Nanobody design against Lacimicrobium pullulanase

The target is pullulanase from Lacimicrobium, possibly a single domain of it: MKNLFRKTSQLLLLLSVAACSSLPQVITPVSPPDELYLRGVFNWWEAEESFRLYKLSDRLYTAETELIADGQPYDFRIADADWSKGANCGYQDKEADEVIRLNRSVNADCSSINNNFKFTPRETGIYQFFIDFNDVQSPTVKIRRKK

The starting nanobody, numbered sequentially rather than by an antibody scheme: QVQLVESGGGLVQAGGSLRLSCAVSGRTSSVHYLGWFRQAPGKEREFVAGINVSTGSTYVADSAKGRFTISRDNAKNSVYLQMDSLKPEDTALYYCAANLGRGGRSTGVPIPIIYWGQGTQVTVSS

In silico complex, binder last:
């Protein structure tokens, strides 16, 4: 007489677990932009395929280019072809983030204009650029020398 | 192997206009971008405007957008900078530049090759 109610209760518990398992897909964080380019003085600000960032992981993008050390800065952004809001990244805070020093992360703002990053290489060579979307609302940018 | 000769600089009153010209000669078929930079004494060199030779696509820096226009005459191998509504802060030495290289990850070409003109002075008085 009581075994039938126990089987029914176990079935209801299994259904509840299945419904809860479906909810994690609804709360998946918003992904970073799919299309990003280095756009700056080094390529006349164009969205060129050779300057497209590639994914190292779901939230980390990188590209590299040669830079000439002539004492002048390279102004640049990391952006898509259309300069889309959310995919048009410059510095977040002018005093803290505009001037990038080698191997030091700065904060990016991907929804504003007139906030170009500035980097002055000390040596002519190949530089890697990284943008990390671990926090999509506040990504970080870093430059390292590869050669 | 690419020569760039600027002209059209001078003294102008604020609110006035100038047209800069750059004659491009030599191995012009290898030029990928043409454009203009400027530098005032004690300041960093600043990109002003550029044009892609093959597509005609242009870019104008935010400080000049809506006031300056870049154009090219393919028959004359010349690039022009039309400068309207000039301000005293536009006072600088203006350089024509040509970029022959591509740079970037996939090219295999070392450092983008850039040729510079001699510069033409623009002075905007208040």
């Amino acid at each position: 007489m009581k075994n039938l109610f126990r089987k029914t209760s176990q079935l209801l518990l299994l259904l509840s677990v299945a419904a809860c398992s479906s909810l994690p897909q609804v709360i998946t964080p918003v992904s970073p932009p799919d299309e990003l380019y280095l756009r700056g003085v080094f390529n006349w600000w164009e969205a060129e395929e050779s300057f497209r960032l590639y994914k190292l992981s779901d939230r980390l993008y990188t590209a590299e280019t040669e830079l000439i050390a002539d004492g002048q800065p390279y102004d640049f952004r990391i952006a898509d072809a259309d300069w889309s809001k959310g995919a048009n990244c410059g510095y977040q805070d002018k005093e803290a983030d505009e001037v990038i020093r080698l191997n030091r992360s700065v904060n990016a703002d991907c929804s504003s204009i007139n906030n170009n990053f500035k980097f002055t290489p000390r040596e002519t060579g190949i530089y890697q650029f990284f943008i990390d979307f671990n926090d999509v609302q506040s990504p970080t940018v870093k430059i390292r020398r590869k050669k | 192997q690419v020569q760039l000769v600027e002209s059209g600089g001078g003294l102008v009153q604020a609110g006035g206009s100038l047209r800069l010209s750059c004659a491009v000669s030599g191995r012009t078929s290898s030029v990928h971008y043409l454009g203009w930079f400027r530098q005032a004494p004690g300041k960093e060199r600043e990109f002003v405007a550029g044009i892609n030779v093959s597509t005609g696509s242009t870019y104008v820096a935010d400080s000049a957008k809506g006031r300056f226009t870049i154009s090219r005459d393919n028959a004359k191998n010349s690039v022009y900078l039309q400068m309207d509504s000039l301000k005293p802060e536009d006072t600088a030495l203006y350089y024509c530049a040509a970029n022959l290289g591509r740079g970037g990850r996939s090219t295999g070409v070392p450092i983008p090759i850039i040729y510079w003109g001699q510069g033409t002075q623009v002075t905007v008085s208040s």

All structures and binding effects described here were computed, not measured.

The first trial made two replacements in the binder's CDR3, Gly101→Ser and Ile111→Val. The glycine had no steady target contact, while the isoleucine lay against the target's Glu66, Ile68 and Thr124. Computed binding went up, and the variant became the template. Ser101 only grazed target Phe42, and Val111 target Glu66, but binder Asn99 gained a hydrogen bond to the Phe42 backbone and binder Val109 reached target Glu64. With other contacts lost, the gain had no clear explanation.

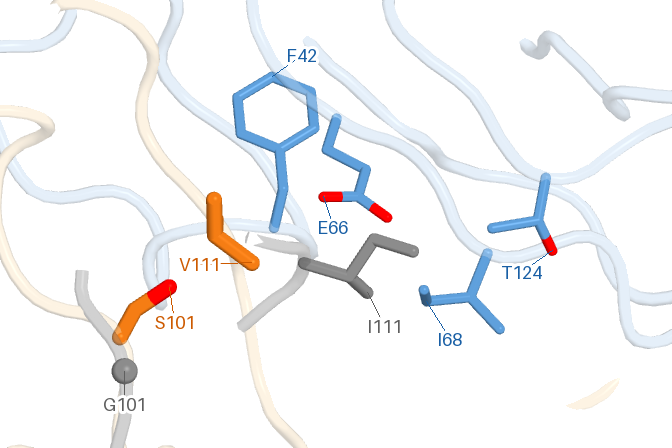
Ile111→Val and Gly101→Ser near target Phe42, Glu66, Ile68 and Thr124, with old side chains gray, new ones orange and target residues blue. The close-ups each come from a single predicted structure, whose polar contacts are dashed; the text counts only contacts that most of the models share.

The second trial paired His32→Lys in CDR1 with Gly103→Arg in CDR3. The histidine had hydrogen-bonded to target Glu48, and the glycine had brushed target Ser50. The calculation favored the pair, and both entered the template. Lys32 formed a salt bridge with Glu48, Arg103 rested against Ser50, and binder Ser101 gained a hydrogen bond to Glu48. Positive charge plausibly suited this acidic surface, though neither replacement was tested alone.

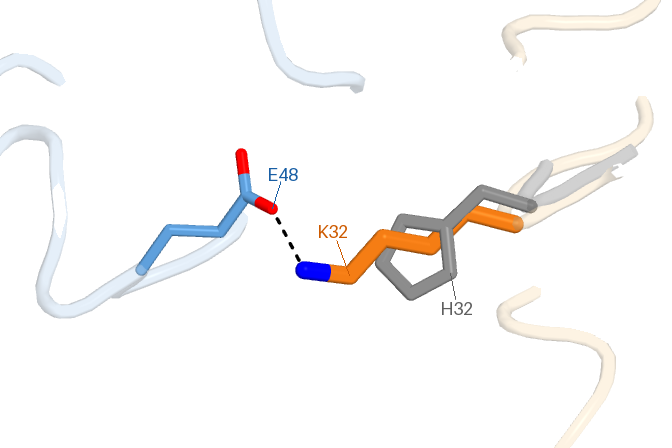
His32→Lys beside target Glu48.

Next came Tyr59→Arg in CDR2 and Pro110→Ala in CDR3. The tyrosine had leaned on target Trp45 and Trp83. The proline had contacted target Ser50, Phe51 and Thr65, with backbone hydrogen bonds to Thr65 and Glu66. Computed binding fell sharply, and the template stayed. No reliable complex emerged; losing either the aromatic ring or the proline's hold on the loop could have been responsible.

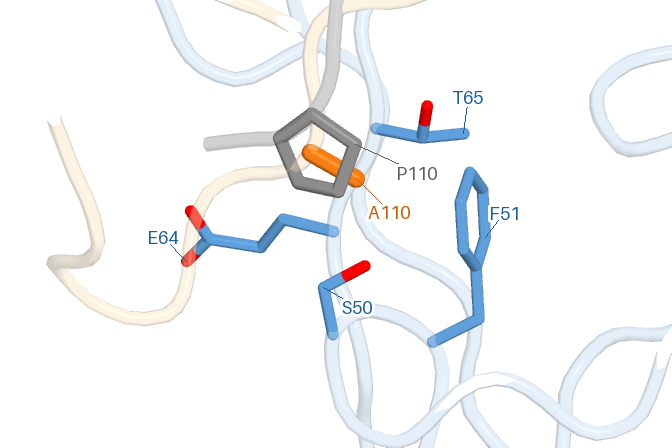
Pro110→Ala with target Ser50, Phe51, Glu64 and Thr65.

The fourth trial combined Tyr59→Arg, at the same tryptophan pair, with Leu34→Ile in CDR1, where the backbone had hydrogen-bonded to target Trp44. This variant was strongly disfavored by the calculation. Arg59 kept Trp45 but lost Trp83, Ile34 hardly reached Trp44, and binder Asn52 and Ser57 lost their hydrogen bonds to target Glu46. Arginine may have covered the tryptophans less well than a ring, although the isoleucine could also have contributed.

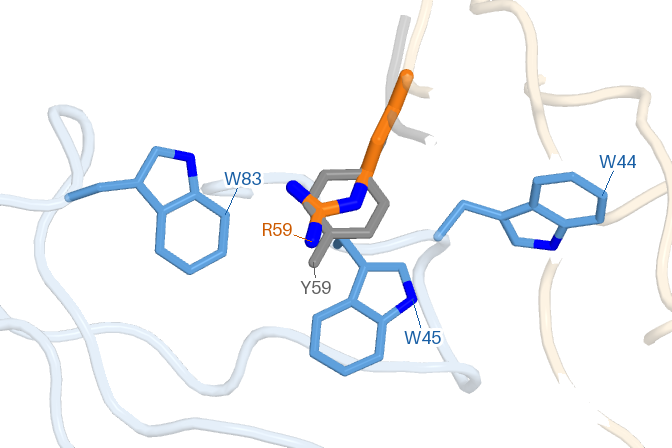
Tyr59→Arg with target Trp44, Trp45 and Trp83.

Asn99→Asp was tried alone in CDR3. The asparagine had touched target Trp44 and hydrogen-bonded to the backbone of target Phe42. Computed binding rose, and the template took on Asp99. The aspartate stayed against Trp44 and now hydrogen-bonded to it, while binder Tyr33 gained a hydrogen bond to target Glu46. A carboxylate is a good acceptor for an indole NH, which may have outweighed the hydrogen bonds lost at binder Leu34 and Ser57.

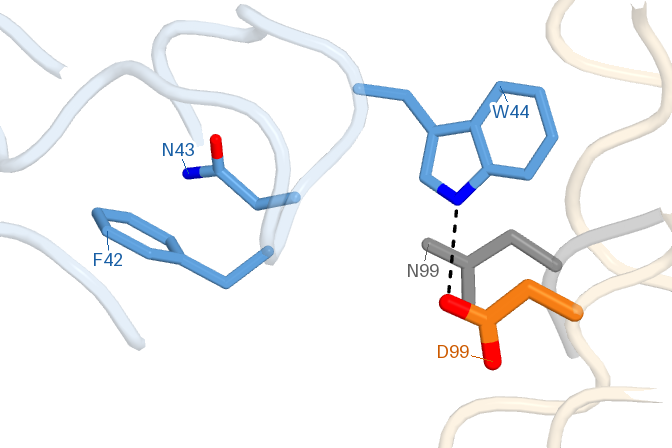
Asn99→Asp with target Phe42, Asn43 and Trp44.

The sixth trial made Lys32→Asn and Tyr33→Trp in CDR1. The lysine had formed the Glu48 salt bridge; the tyrosine had lain against target Asn43, Trp44 and Glu46 and hydrogen-bonded to Glu46 and Glu48. The calculation heavily disfavored the pair and could not place the binder with confidence. Removing both the charge and the hydroxyl probably left the two glutamates poorly partnered.

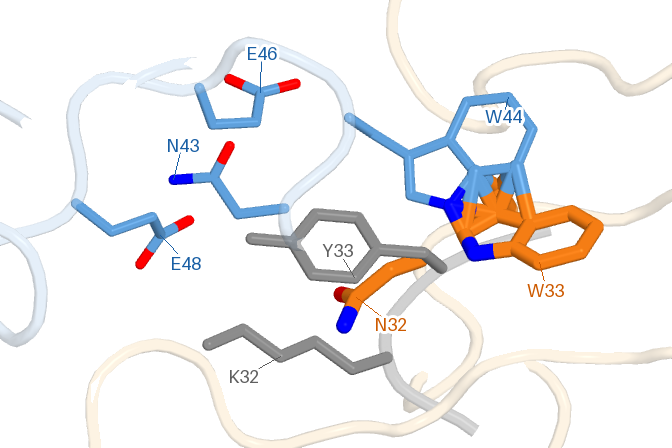
Tyr33→Trp and Lys32→Asn with target Asn43, Trp44, Glu46 and Glu48.

Tyr33→Leu, at that same site, was then joined by Pro112→Val in CDR3, where the proline had rested on target Glu66 and Ile68. Computed binding dropped steeply, with no dependable binding geometry. Leucine could not supply the tyrosine's hydrogen bonds, and valine may have loosened the loop.

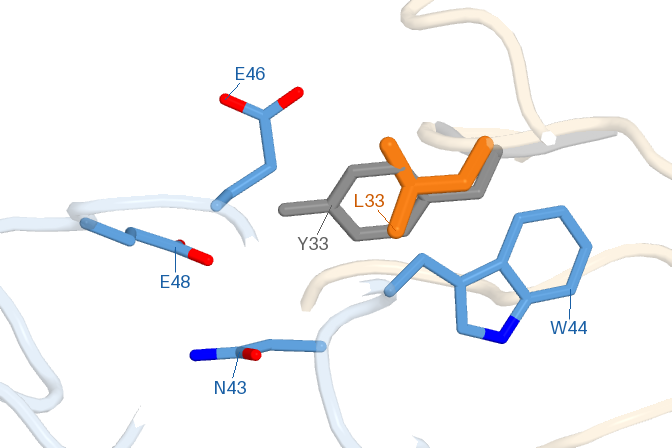
Tyr33→Leu with target Asn43, Trp44, Glu46 and Glu48.

The eighth trial changed only that proline, the partner of Glu66 and Ile68, with Pro112→Gly. Computed binding went far down. The glycine held no steady contact and the binder shifted: its Tyr33 lost Asn43 and the hydrogen bond to Glu48, and its Ala97 left Trp44. These distant losses suggested that the proline helped position the whole binder.

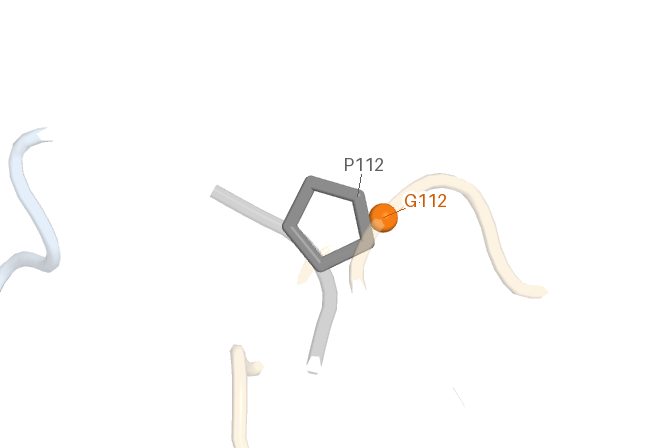
Pro112→Gly, with the old binder laid onto the new pose and no target residue close enough to draw.

Tyr33→Phe and Tyr59→Phe removed the hydroxyls from the tyrosine that bonded to Glu46 and Glu48 and from the one against Trp45 and Trp83. The calculation disfavored this, though less severely than the other rejected variants. Phe59 retained both tryptophans, whereas Phe33 kept touching Trp44 and Glu46 but lost Asn43 and both hydrogen bonds. The hydroxyl at position 33 was therefore the likelier loss.

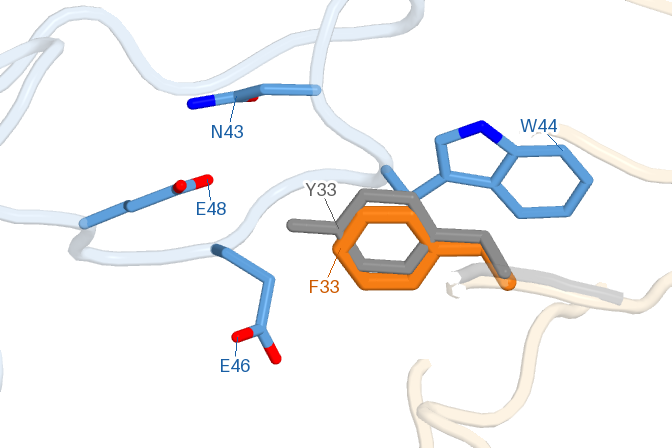
Tyr33→Phe with target Asn43, Trp44, Glu46 and Glu48.

In the tenth trial, Gly35→Asn altered a CDR1 residue that just reached target Trp44, and Tyr59→Leu replaced the ring against Trp45 and Trp83. A large fall in computed binding followed, and the complex was too uncertain to read. Asparagine may have crowded Trp44, or leucine may have been a poor substitute for a flat ring.

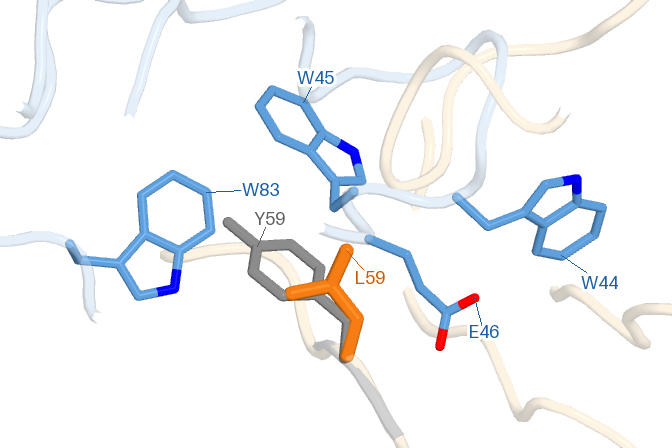
Tyr59→Leu, laid onto the template's pose, with target Trp44, Trp45, Glu46 and Trp83.

Leu34→Tyr and Gly35→Lys changed two CDR1 neighbors that by then only skimmed Trp44. The pair was strongly disfavored by the calculation and yielded no trustworthy placement. Their light contact may have reflected a lack of room, with larger side chains disturbing the interface or the nanobody's core.

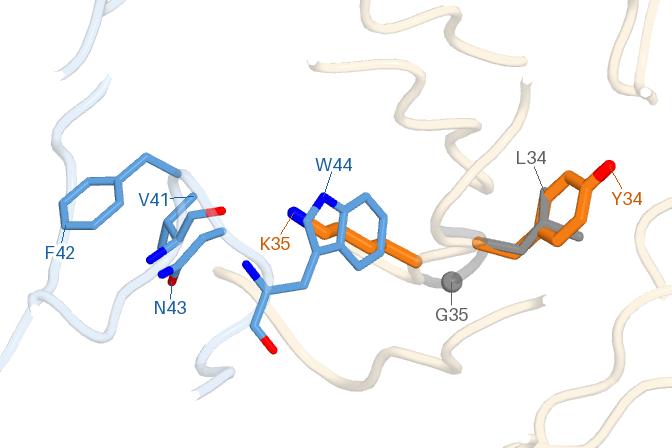
Gly35→Lys and Leu34→Tyr, laid onto the template's pose, with target Val41, Phe42, Asn43 and Trp44.

The twelfth trial coupled Tyr59→Gly, at the tryptophan pair, with Val111→Pro, where the valine had faintly touched target Glu66. Computed binding declined greatly, and no clear arrangement was found. Glycine offered the tryptophans no side chain, and a third consecutive proline may have distorted CDR3.

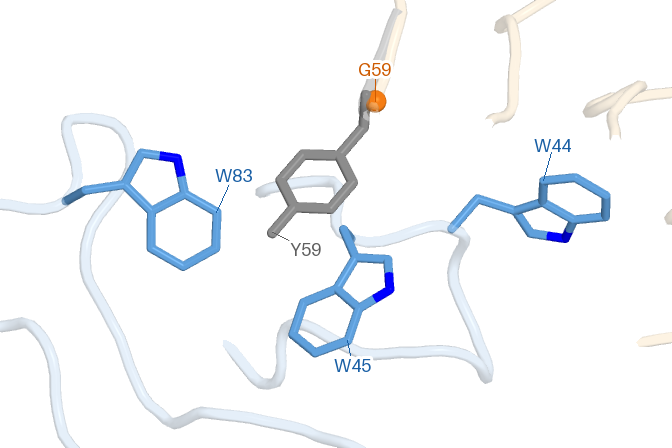
Tyr59→Gly, laid onto the template's pose, with target Trp44, Trp45 and Trp83.

Ala97→Ile and Pro112→Tyr enlarged two CDR3 residues, the first against Trp44 and the second against Glu66 and Ile68. The calculation disfavored them by a wide margin. Both kept those partners, and Tyr112 added a hydrogen bond to Glu66. However, the Lys32 salt bridge broke, and binder Phe37 lost Trp44, suggesting that the added bulk disturbed the fit elsewhere.

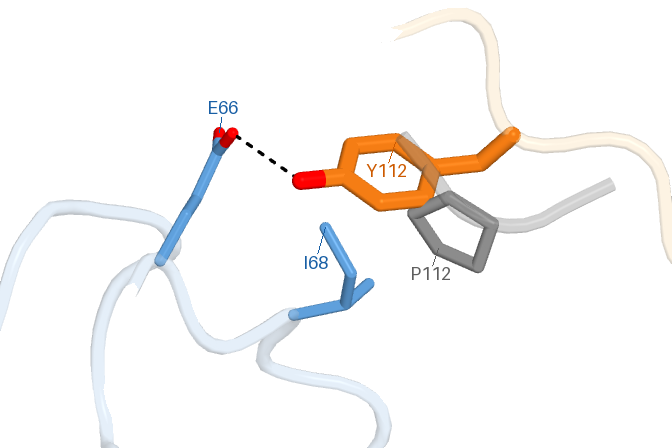
Pro112→Tyr with target Glu66 and Ile68, the old binder laid onto the new pose.

In CDR2, Gly50→Trp was tried with Asn52→His. The glycine had been at the edge of target Trp44, and the asparagine had touched and hydrogen-bonded to target Glu46. Computed binding was much lower, with no credible complex. The new tryptophan may not have fitted beside the target's own, though the histidine's share remained unknown.

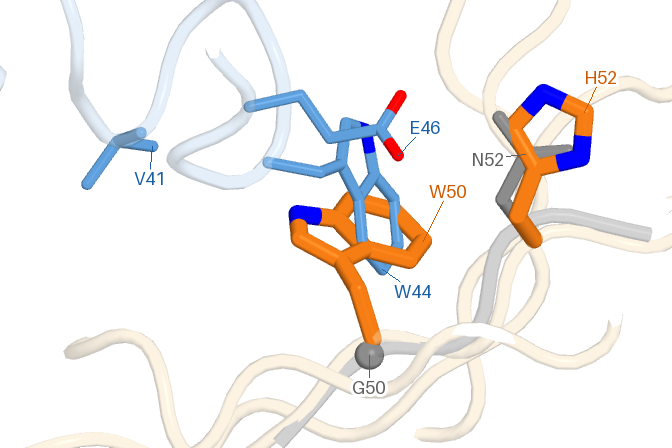
Asn52→His and Gly50→Trp, laid onto the template's pose, with target Val41, Trp44 and Glu46.

The fifteenth trial made Tyr59→Asn, against Trp45 and Trp83, and Ile114→Arg in CDR3, where the isoleucine had grazed target Ile68. Computed binding went down substantially. Asn59 kept Trp45 and bonded to the Trp44 backbone, while Arg114 touched Trp44 and bonded to the backbone of target Val41. These additions apparently did not repay the loss of Trp83 and of binder Val109's contacts with target Glu64 and Thr65.

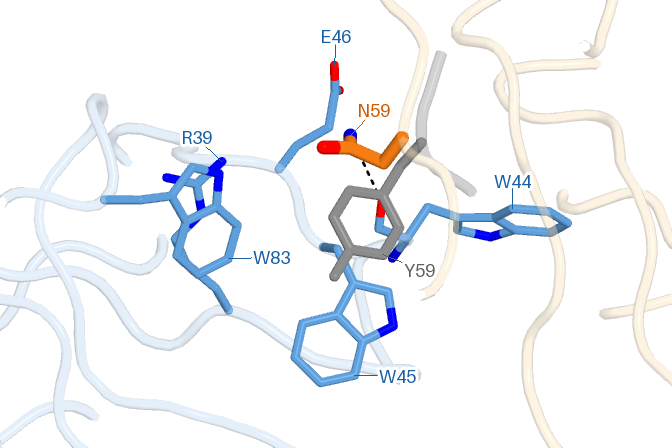
Tyr59→Asn with target Arg39, Trp44, Trp45, Glu46 and Trp83.

Asp99→Pro replaced the CDR3 residue that touched and hydrogen-bonded to Trp44. The calculation strongly disfavored it and gave no convincing position for the binder. Proline lacks the side-chain hydrogen bonding of both asparagine and aspartate, and it may also have strained the backbone.

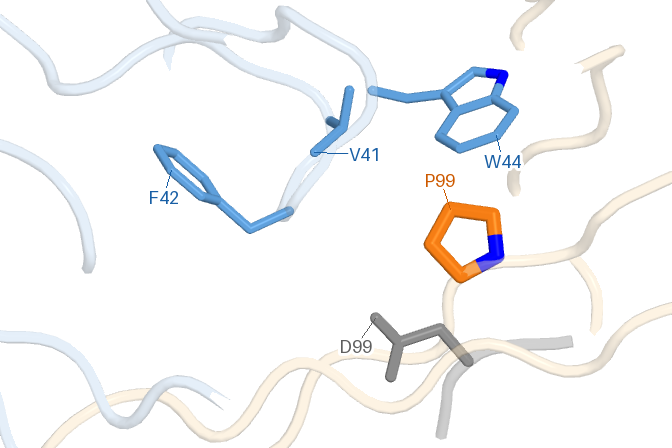
Asp99→Pro with target Val41, Phe42 and Trp44.

The best design was the template from the fifth trial, carrying His32→Lys, Asn99→Asp, Gly101→Ser, Gly103→Arg and Ile111→Val. Its interface was confidently modelled, and its computed binding was far above that of the start.

Its sequence: QVQLVESGGGLVQAGGSLRLSCAVSGRTSSVKYLGWFRQAPGKEREFVAGINVSTGSTYVADSAKGRFTISRDNAKNSVYLQMDSLKPEDTALYYCAADLSRRGRSTGVPVPIIYWGQGTQVTVSS

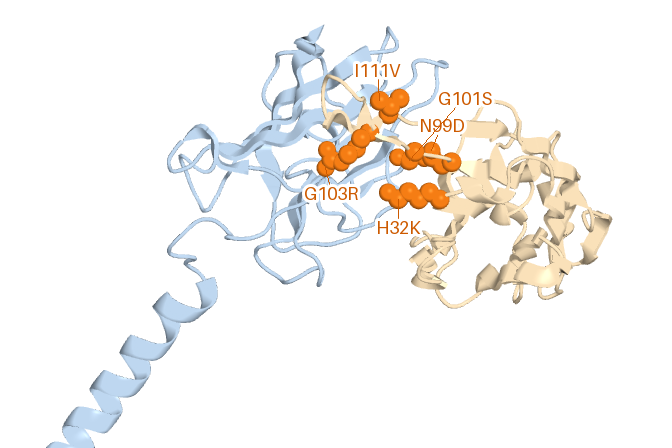
The final complex, with the target pale blue, the binder pale orange and the side chains that differ from the start as orange spheres.

The predictions favored a binder that surrounded target Trp44 with Tyr33, Phe37, Phe47, Ala97 and Asp99, and covered target Trp45 and Trp83 with an aromatic ring at position 59. Target Glu46 and Glu48 appeared to want hydrogen-bond donors and positive charge, supplied by binder Tyr33, Asn52 and Lys32. Binder Val109, Pro110 and Pro112 lay along target residues 64 to 68, where nonpolar contact and a rigid loop seemed useful. The framework salt bridges, binder Glu44 to target Lys118 and binder Arg45 to target Asp70, persisted but were never varied.

The clearest single-replacement evidence favored aspartate at 99 and warned against proline at 99 or glycine at 112. Paired trials, less decisively, argued against losing the Tyr33 hydroxyl or the ring at 59, and against enlarging binder Gly35, Gly50 or Ala97 beside Trp44.